The target was a bacterial HTH gntR-type domain-containing protein.

Target sequence: MYAQIMEQVIAKVMAGTWKAGAPLPSIRELAAGSRVSVITVKRAYLELERAGVIVTRQGKGSFVAETLDATQTLAAQEFQSQLAGLLEAARKLGLDGRQIIERVEQALSSDPGMSKPMNPDRRKPE

Starting nanobody, numbered sequentially along the chain: DVQLVESGGGLVQPGGSLRLSCAASGFTFSIKAMGWFRQAPGKEREFIGAILIALGKTYYEVSEKGRFTISRDNSKNTLYLQMNSLRPEDTAVYYCAALARSSRSSLHVYWGQGTLVTVSS

Modelled complex:
């Protein structure tokens, strides 16, 4: 039952037995040791990741969260992907770096949610 | 400063009930989990249960299921442990613990100083 897996991981993390950044047992290893299915352990690990207790690194396994915010990590990756797309589009328009910054500043000025007061150093007058 | 302060411990007769409280203060980053441990004389500290804050779900060590209930007041960052049908072997120091981000780095476990529960006739 996945509740048993949840309890075991939570207990070890909160007791300090598994410190920040420590690797968790593989899904197969924990399934065998706890006499539950691999699917049950996988579900438990997904729930723990949603709660911010662990993080999963593709191809490397699961770890006690070292930086707290798996959601911010995914958002940061998505942001970087969109920045790459922006640069590609800018290249097609022949924009240089200064022109890209100018267009971003203009877009920020037009977005009510992003037009917070006083970001004067975002646009240097040089 | 980060603080966890337990209260509600004391002397109770077998079969009685107690409710422990743990007040959390000074946390500038989100708390991911809060839970209870206990340590009886001459024994290792043992896990009772915890709540995962983002999920709103509580997980208990199997042997304590049914007698102990963990709940949380979301508005006060206060954790409770309701203990029913108490037995002499429940005599222990009860500790509140929180799993929370320290500054900008990794998750850290914070501990209270504990509250003594004695179950005796």
């Amino acid at each position: 039952m996945y509740a048993q897996i949840m309890e075991q991981v939570i207990a070890k993390v909160m007791a300090g037995t598994w410190k920040a950044g420590a690797p968790l047992p593989s899904i197969r290893e924990l399934a065998a040791g706890s006499r539950v299915s691999v699917i049950t352990v996988k579900r438990a690990y997904l729930e723990l990741e949603r709660a911010g207790v662990i993080v999963t690194r593709q191809g490397k396994g699961s770890f006690v969260a070292e930086t707290l915010d798996a959601t911010q990590t995914l958002a940061a990756q998505e942001f970087q992907s969109q920045l790459a797309g922006l640069l590609e589009a800018a290249r097609k328009l022949g924009l240089d770096g200064r022109q890209i910054i100018e267009r971003v500043e203009q877009a920020l000025s037009s977005d009510p949610g992003m037009s917070k007061p006083m970001n004067p150093d975002r646009r240097k007058p040089e | 400063d980060v603080q966890l302060v337990e209260s509600g411990g004391g002397l109770v007769q077998p079969g009685g009930s107690l409710r422990l409280s743990c007040a959390a203060s000074g946390f500038t980053f989100s708390i991911k989990a809060m839970g209870w441990f206990r340590q009886a004389p001459g024994k290792e500290r043992e896990f009772i249960g915890a709540i995962l804050i983002a999920l709103g779900k509580t997980y208990y060590e199997v042997s304590e299921k049914g007698r102990f209930t963990i709940s949380r007041d979301n508005s006060k960052n206060t954790l409770y442990l309701q203990m029913n049908s108490l037995r002499p072997e429940d005599t222990a120091v009860y500790y509140c613990a929180a799993l929370a981000r320290s500054s900008r780095s990794s998750l850290h476990v914070y501990w209270g100083q504990g509250t003594l529960v004695t179950v005796s006739s």

All structures and binding outcomes described here were predicted from computed models of the interface, and none was measured.

## Variant 1: Gly35→Arg/Arg101→Gly

In the starting nanobody, Gly35 of CDR1 grazed target Met14, and Arg101 of CDR3 grazed target Leu68. Exchanging the two residue types greatly reduced predicted binding, and the starting design remained the parent. The variant could not be placed reliably on the target. A long, charged side chain at position 35 may have been hard to accommodate beside the nonpolar methionine.

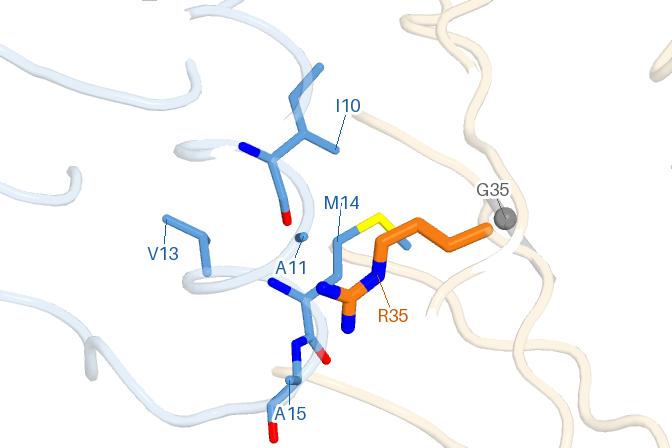
Gly35→Arg is overlaid on the parent's pose near target Ile10 and Met14, with the old residue gray, the new one orange and target residues blue. Only one of the repeated predictions is pictured each time, with dashes for its possible hydrogen bonds; a bond that most other predictions lack is treated as absent in the text.

## Variant 2: Ala98→Gln/Ser105→Thr

Both CDR3 residues made only marginal contact, Ala98 with target Met14 and Ser105 with target Glu66 and Thr67. The changes were predicted to destabilize the complex and were dropped. Gln98 still only brushed Met14, while Thr105 lay loosely against target Thr67 and Gln77. Binder Lys32 and Val62 gained packing elsewhere, so the contacts did not explain the loss.

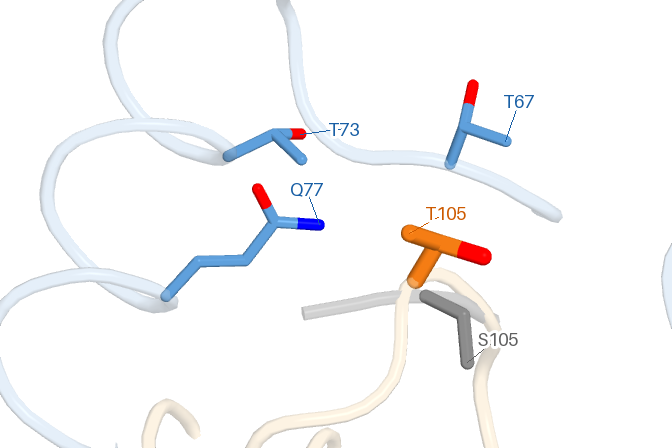
Ser105→Thr is shown near target Thr67, Thr73 and Gln77, with the parent overlaid on the variant's pose.

## Variant 3: Leu52→Ile/Leu55→Lys/Leu107→Ile

In CDR2, Leu52 rested on target Ile10 and Ala51, and Leu55 on target Glu47, Arg50 and Ala51. Leu107 of CDR3 covered target Ala65. Predicted binding was sharply reduced, and the parent was kept. No dependable binding mode emerged. Isoleucine branches closer to the backbone than leucine and may have fitted poorly, although a lysine near target Arg50 could equally have been responsible.

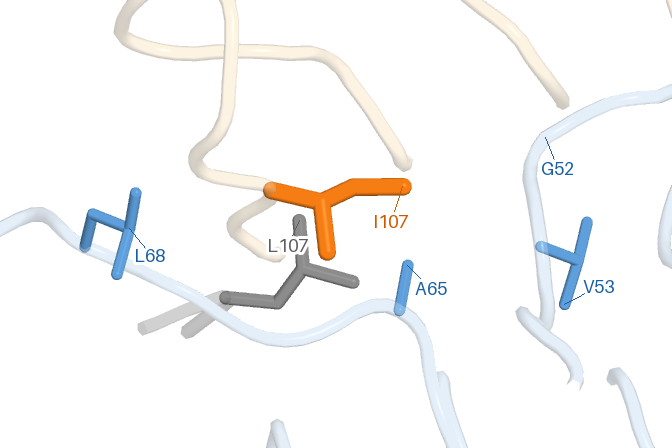
Leu107→Ile is shown with target Gly52, Val53, Ala65 and Leu68.

## Variant 4: Ala33→Phe/Leu107→Phe

Ala33 of CDR1 sat against target Met14, and binder Leu107 against target Ala65. Placing phenylalanine at both sites was predicted to destabilize the complex severely, and neither change was retained. The binder's position became uncertain. One plausible cause was crowding at position 33, where a methyl group had already been enough to reach the target.

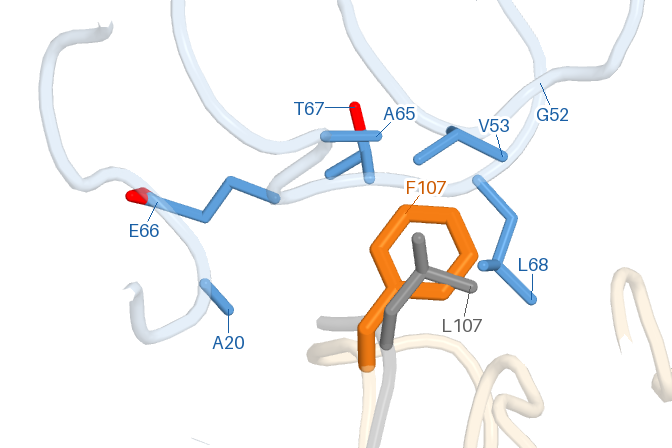
Leu107→Phe is overlaid on the parent's pose near target Val53, Ala65, Glu66 and Leu68.

## Variant 5: Lys32→Leu/Leu52→Val/Val109→Ile

Lys32 of CDR1 skimmed target Ala51, Gly52 and Leu68. Binder Leu52 bridged target Ile10 and Ala51, and Val109 of CDR3 met target Met14. With these changes predicted binding was reduced, so the parent stood. The nanobody adopted a different pose, with Val52 against target Glu7 and Ile10, Ile109 against Leu68, and Leu32 only loosely engaged. The new contacts apparently failed to compensate for those given up at Ala51 and Met14.

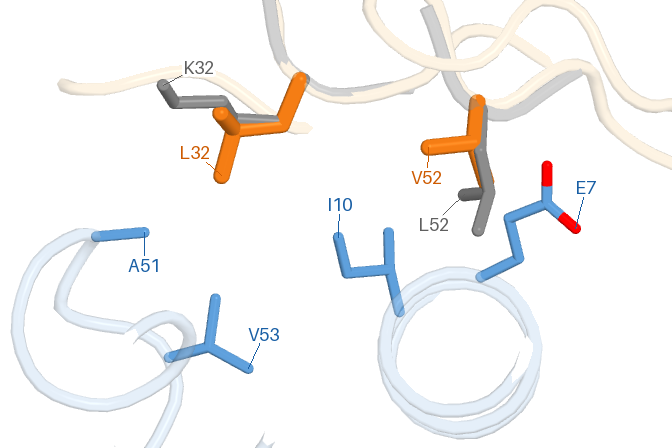
Leu52→Val/Lys32→Leu is shown with target Glu7, Ile10, Ala51 and Val53, with the parent overlaid on the variant's pose.

## Variant 6: Leu55→His/Lys57→Tyr

Within CDR2, Leu55 lay along target Glu47, Arg50 and Ala51, whereas Lys57 only just reached target Tyr2. The aromatic replacements reduced predicted binding and were discarded. The model gave no trustworthy placement. Polar histidine may have been less suited than leucine to the alanine and the aliphatic stems of its charged neighbours.

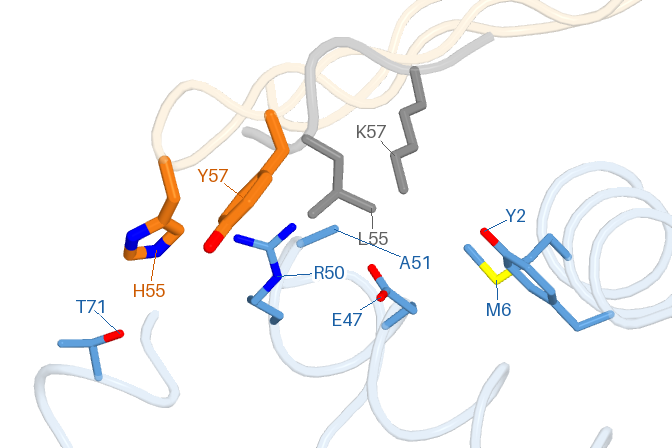
Leu55→His/Lys57→Tyr is overlaid on the parent's pose near target Tyr2, Met6, Glu47, Arg50 and Ala51.

## Variant 7: Ala54→Lys/Tyr59→Leu

Ala54 of CDR2 lay at the fringe of target Arg50 and Ala51, and binder Tyr59 leaned on target Met6 and Ile10. Predicted binding was improved, and this variant became the parent. Leu59 settled against target Ala3, Met6 and Glu7, while Lys54 merely brushed Arg50. Binder Lys57 now met Met6, and binder Arg101 met target Thr67. The gain may have come from broader coverage of the target's N-terminal helix, although neither change was tested alone.

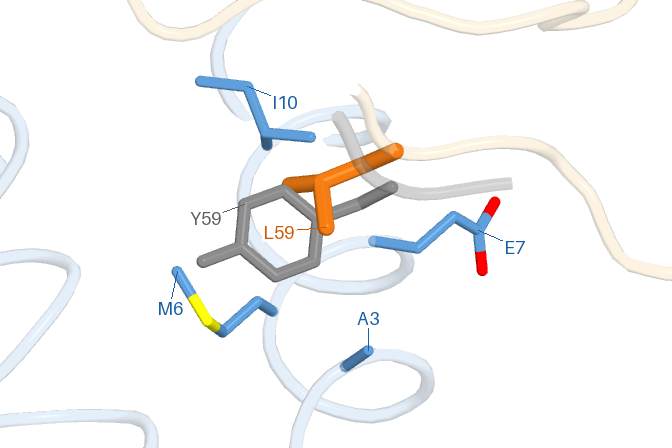
Tyr59→Leu is shown with target Ala3, Met6, Glu7 and Ile10.

## Variant 8: Leu55→Arg/Arg104→Leu

Binder Leu55 contacted target Glu47, Arg50 and Ala51, while Arg104 of CDR3 had no persistent partner. A large destabilization of the complex was predicted, and the changes were rejected. No reliable arrangement was found. Like lysine and histidine before it, arginine made position 55 more polar, which suggested a preference for a nonpolar side chain there, though other changes always accompanied these replacements.

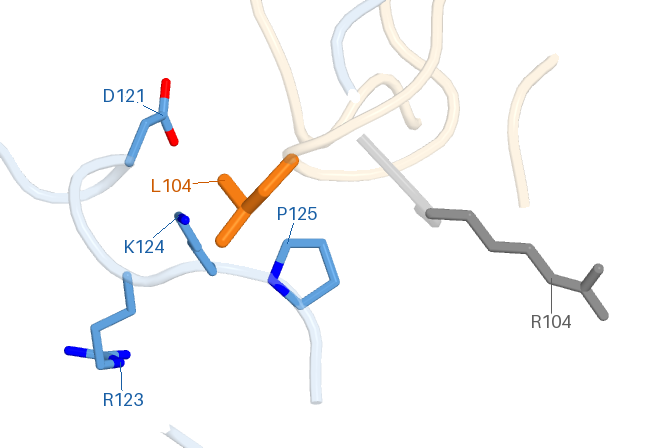
Arg104→Leu is overlaid on the parent's pose near target Asp121, Arg123, Lys124 and Pro125.

## Variant 9: Leu59→Arg/Ala98→Tyr

Binder Leu59 covered target Ala3, Met6 and Glu7, and binder Ala98 lightly touched target Met14. This pair of changes strongly reduced predicted binding, leaving the parent in place. Arg59 made no lasting contact, and Tyr98 gained nothing from its size. The pose shifted, moving binder Leu52 and Leu55 toward the target's N-terminus and separating binder Ala33 from Met14 and framework Phe47 from target Ile10. Disruption of this nonpolar packing probably contributed.

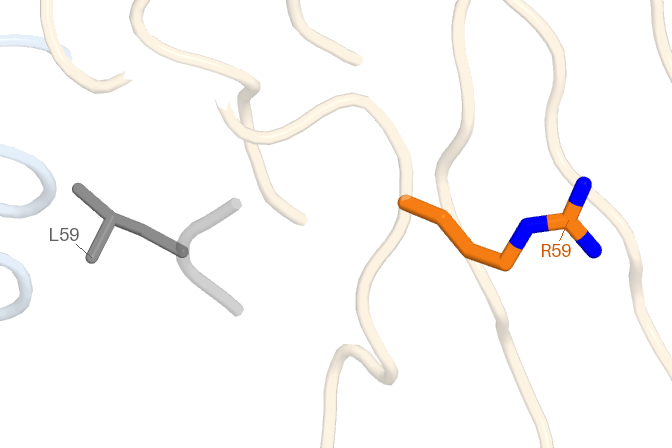
Leu59→Arg is shown with the parent overlaid on the variant's pose and no target residue close enough to draw.

## Variant 10: Lys57→Arg/Leu99→Met/Ser103→Phe

Binder Lys57 lay against target Met6. In CDR3, Leu99 rested on target Val13 and Val53, and Ser103 had no consistent contact. The variant was predicted to be far less stable in complex and was not carried forward. Its binding mode was unresolved. Flexible methionine may have filled the space between the valines less well than leucine, but the cause could not be assigned.

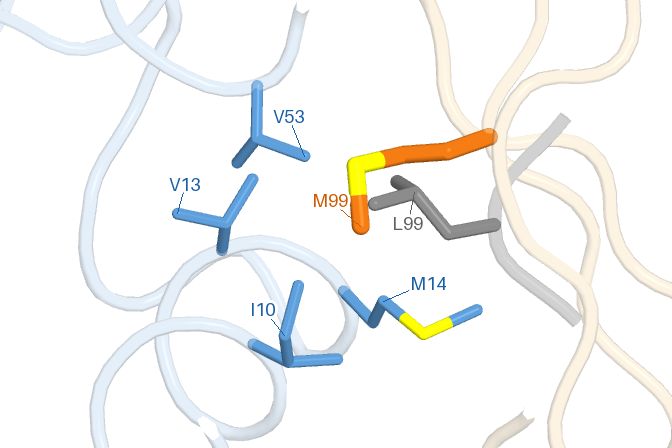
Leu99→Met is shown with target Ile10, Val13, Met14 and Val53.

## Variant 11: Gly35→Glu/Leu99→Phe/Ser103→Trp

Binder Gly35 bordered target Met14, binder Leu99 engaged target Val13 and Val53, and binder Ser103 lacked a regular partner. Predicted binding fell steeply, and the parent was retained. The nanobody again had no well-defined position. A carboxylate and a rigid ring introduced beside the same nonpolar patch could have imposed both desolvation and steric costs.

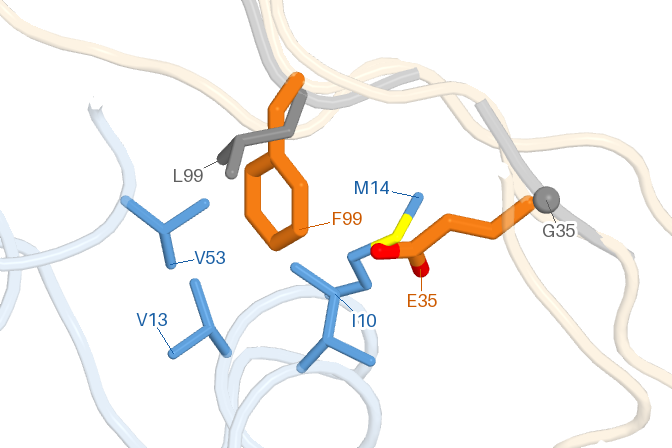
Leu99→Phe/Gly35→Glu is overlaid on the parent's pose near target Ile10, Val13, Met14 and Val53.

## Variant 12: Lys54→Ala/Val109→Thr

Binder Lys54 made glancing contact with target Arg50, and binder Val109 pressed against target Met14. Predicted binding was essentially unchanged, so the parent was kept. Thr109 preserved the Met14 contact and hydrogen-bonded to its backbone. Binder Leu99 also reached Met14, but framework Trp111 lost its packing with target Ala15. These effects may have cancelled, and the lysine at position 54 appeared dispensable in this combination.

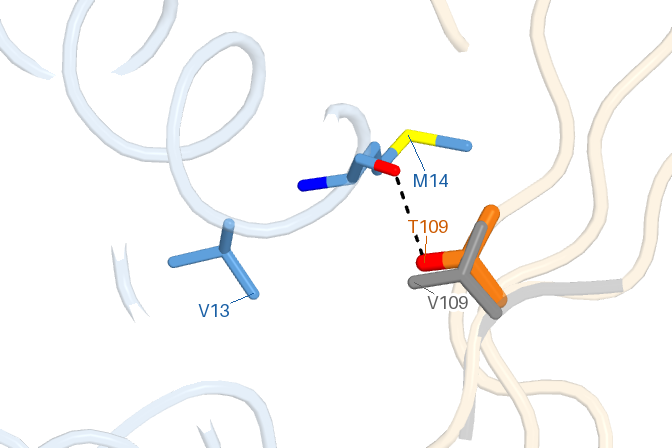
Val109→Thr is shown beside target Val13 and Met14, with the parent overlaid on the variant's pose.

## Variant 13: Leu59→Tyr/Arg101→Tyr

In the parent, Leu59 contacted target Ala3, Met6 and Glu7, and Arg101 contacted target Thr67. The two tyrosines were predicted to stabilize the complex and were carried forward. Tyr59 kept the leucine's partners and added target Ile10, while Tyr101 spanned target Thr67 and Leu68. Binder Phe29 gained packing with target Leu68 and Ala76, and binder Leu107 formed a main-chain hydrogen bond with target Glu66, although binder Lys57 left Met6. Since position 59 had simply regained its starting residue, closer engagement of the target's 66–68 loop was a plausible explanation.

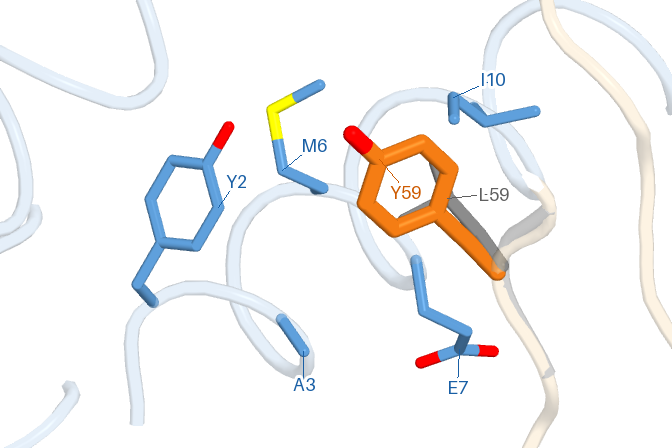
Leu59→Tyr is shown with target Ala3, Met6, Glu7 and Ile10, with the parent overlaid on the variant's pose.

## Variant 14: Ala98→Phe/Ser106→Lys

In the new parent's CDR3, Ala98 scarcely reached target Met14, and Ser106 only skirted target Glu66. The changes left predicted binding about the same and were not adopted. Both replacements remained as loosely engaged as their predecessors, and Lys106 formed no salt bridge. The added bulk was presumably tolerated because it stayed largely outside the interface.

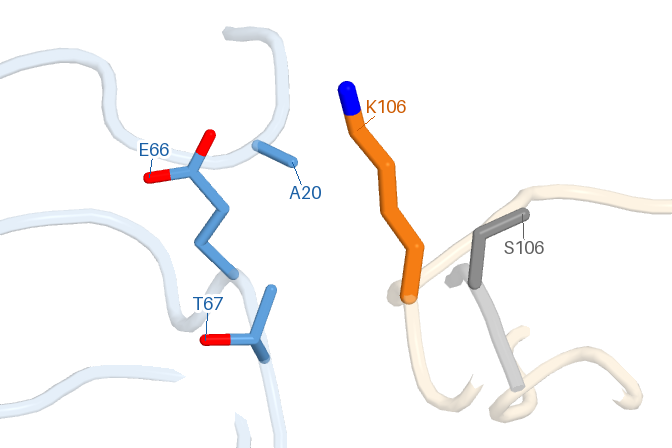
Ser106→Lys is shown with target Ala20, Glu66 and Thr67.

## Variant 15: Phe29→Tyr/Ser105→Gly/Ser106→Arg

Phe29 of CDR1 lay on target Leu68 and Ala76. Binder Ser105 touched Leu68 and shared a main-chain hydrogen bond with it, while binder Ser106 grazed target Glu66. Together the changes improved predicted binding, giving a new parent. Arg106 lay along Glu66 and formed a salt bridge with it, Tyr29 kept the ring's contacts, and Gly105 retained the hydrogen bond without the packing. The salt bridge, which lysine had not made, was a likely contributor, though glycine may also have eased the loop's conformation.

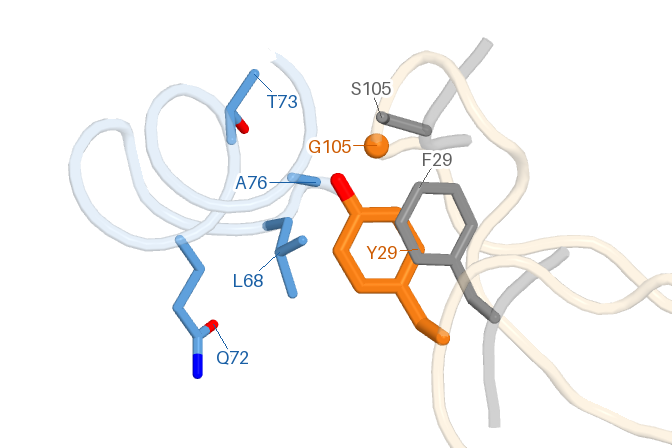
Ser105→Gly/Phe29→Tyr is shown with target Leu68, Gln72, Thr73 and Ala76.

## Variant 16: Gly35→His/Leu52→Ile

Binder Gly35 sat at the edge of target Met14, and binder Leu52 lay between target Ile10 and Ala51. The changes were predicted to destabilize the complex greatly and were discarded. No credible pose was obtained. Every side chain tried at position 35, and every β-branched residue tried at 52, had accompanied a loss. This was consistent with tight steric limits at either site or both.

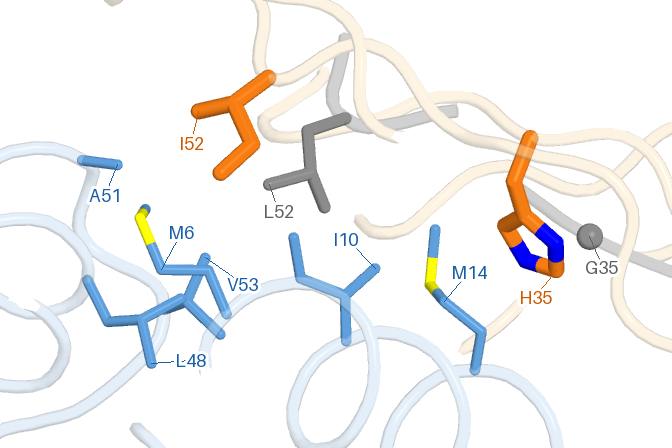
Leu52→Ile/Gly35→His is shown with target Ile10, Met14, Leu48, Ala51 and Val53.

## Variant 17: Tyr29→Phe/Ala33→Ile/Tyr101→Arg

The parent's Tyr29 contacted target Leu68 and Ala76, its Ala33 target Met14, and its Tyr101 target Thr67 and Leu68. Predicted binding was much reduced, and the parent stood. In a shifted pose, Ile33 reached target Ile10, Met14 and Val53, but Phe29 only brushed target Gln72 and Arg101 kept just Leu68. Binder Leu99 lost Val53, and binder Gly105 lost its hydrogen bond. The larger residue at 33 may have displaced CDR3, at a cost that new polar bonds from binder Lys54 and Lys57 to target Arg50 and Glu47 did not repay.

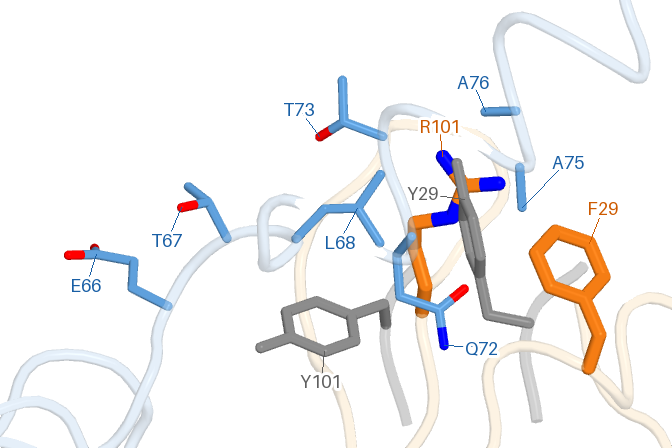
Tyr101→Arg/Tyr29→Phe is shown with target Thr67, Leu68, Gln72 and Ala76.

## The resulting design

Variant 15 was the best design overall, with predicted binding greatly improved over the start. Its net changes were Phe29→Tyr/Ala54→Lys/Arg101→Tyr/Ser105→Gly/Ser106→Arg, and its interface was modelled with confidence.

Final sequence: DVQLVESGGGLVQPGGSLRLSCAASGFTYSIKAMGWFRQAPGKEREFIGAILIKLGKTYYEVSEKGRFTISRDNSKNTLYLQMNSLRPEDTAVYYCAALAYSSRGRLHVYWGQGTLVTVSS

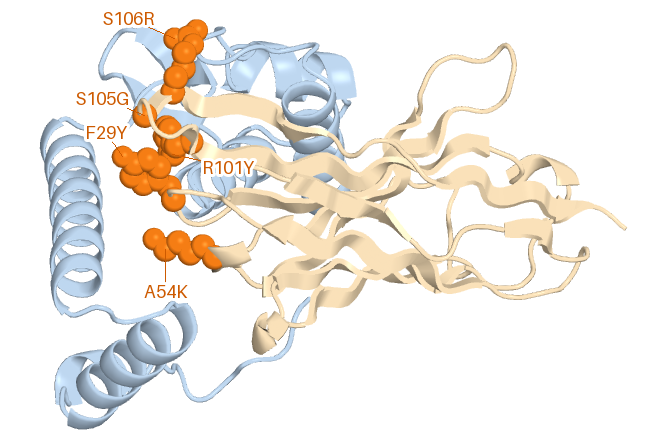
The final complex is shown with the target pale blue, the binder pale orange and the side chains that differ from the start as orange spheres.

The predictions favored a closely fitted nonpolar face over target Ile10, Val13, Met14, Ala51 and Val53. The binder supplied this through a small Ala33, framework Phe37 and Phe47, leucines at 52, 55 and 99, and Val109, where the similarly shaped threonine appeared tolerable. Tyrosine or leucine at 59 extended the packing along the target's N-terminal helix.

At the target's 65–68 loop, the predictions favored aromatic residues at binder positions 29 and 101 against target Leu68, main-chain hydrogen bonds from binder Gly105 and Leu107, and an arginine at 106 paired with target Glu66.

Because changes were always combined, the features to avoid were inferred rather than isolated. The predictions disfavored variants with added bulk at binder positions 33 or 35, β-branching at 52, polar residues at 55, arginine at 59, or replacements for the leucines at 99 and 107. Variants that moved the pose had reduced predicted binding even when they gained new contacts.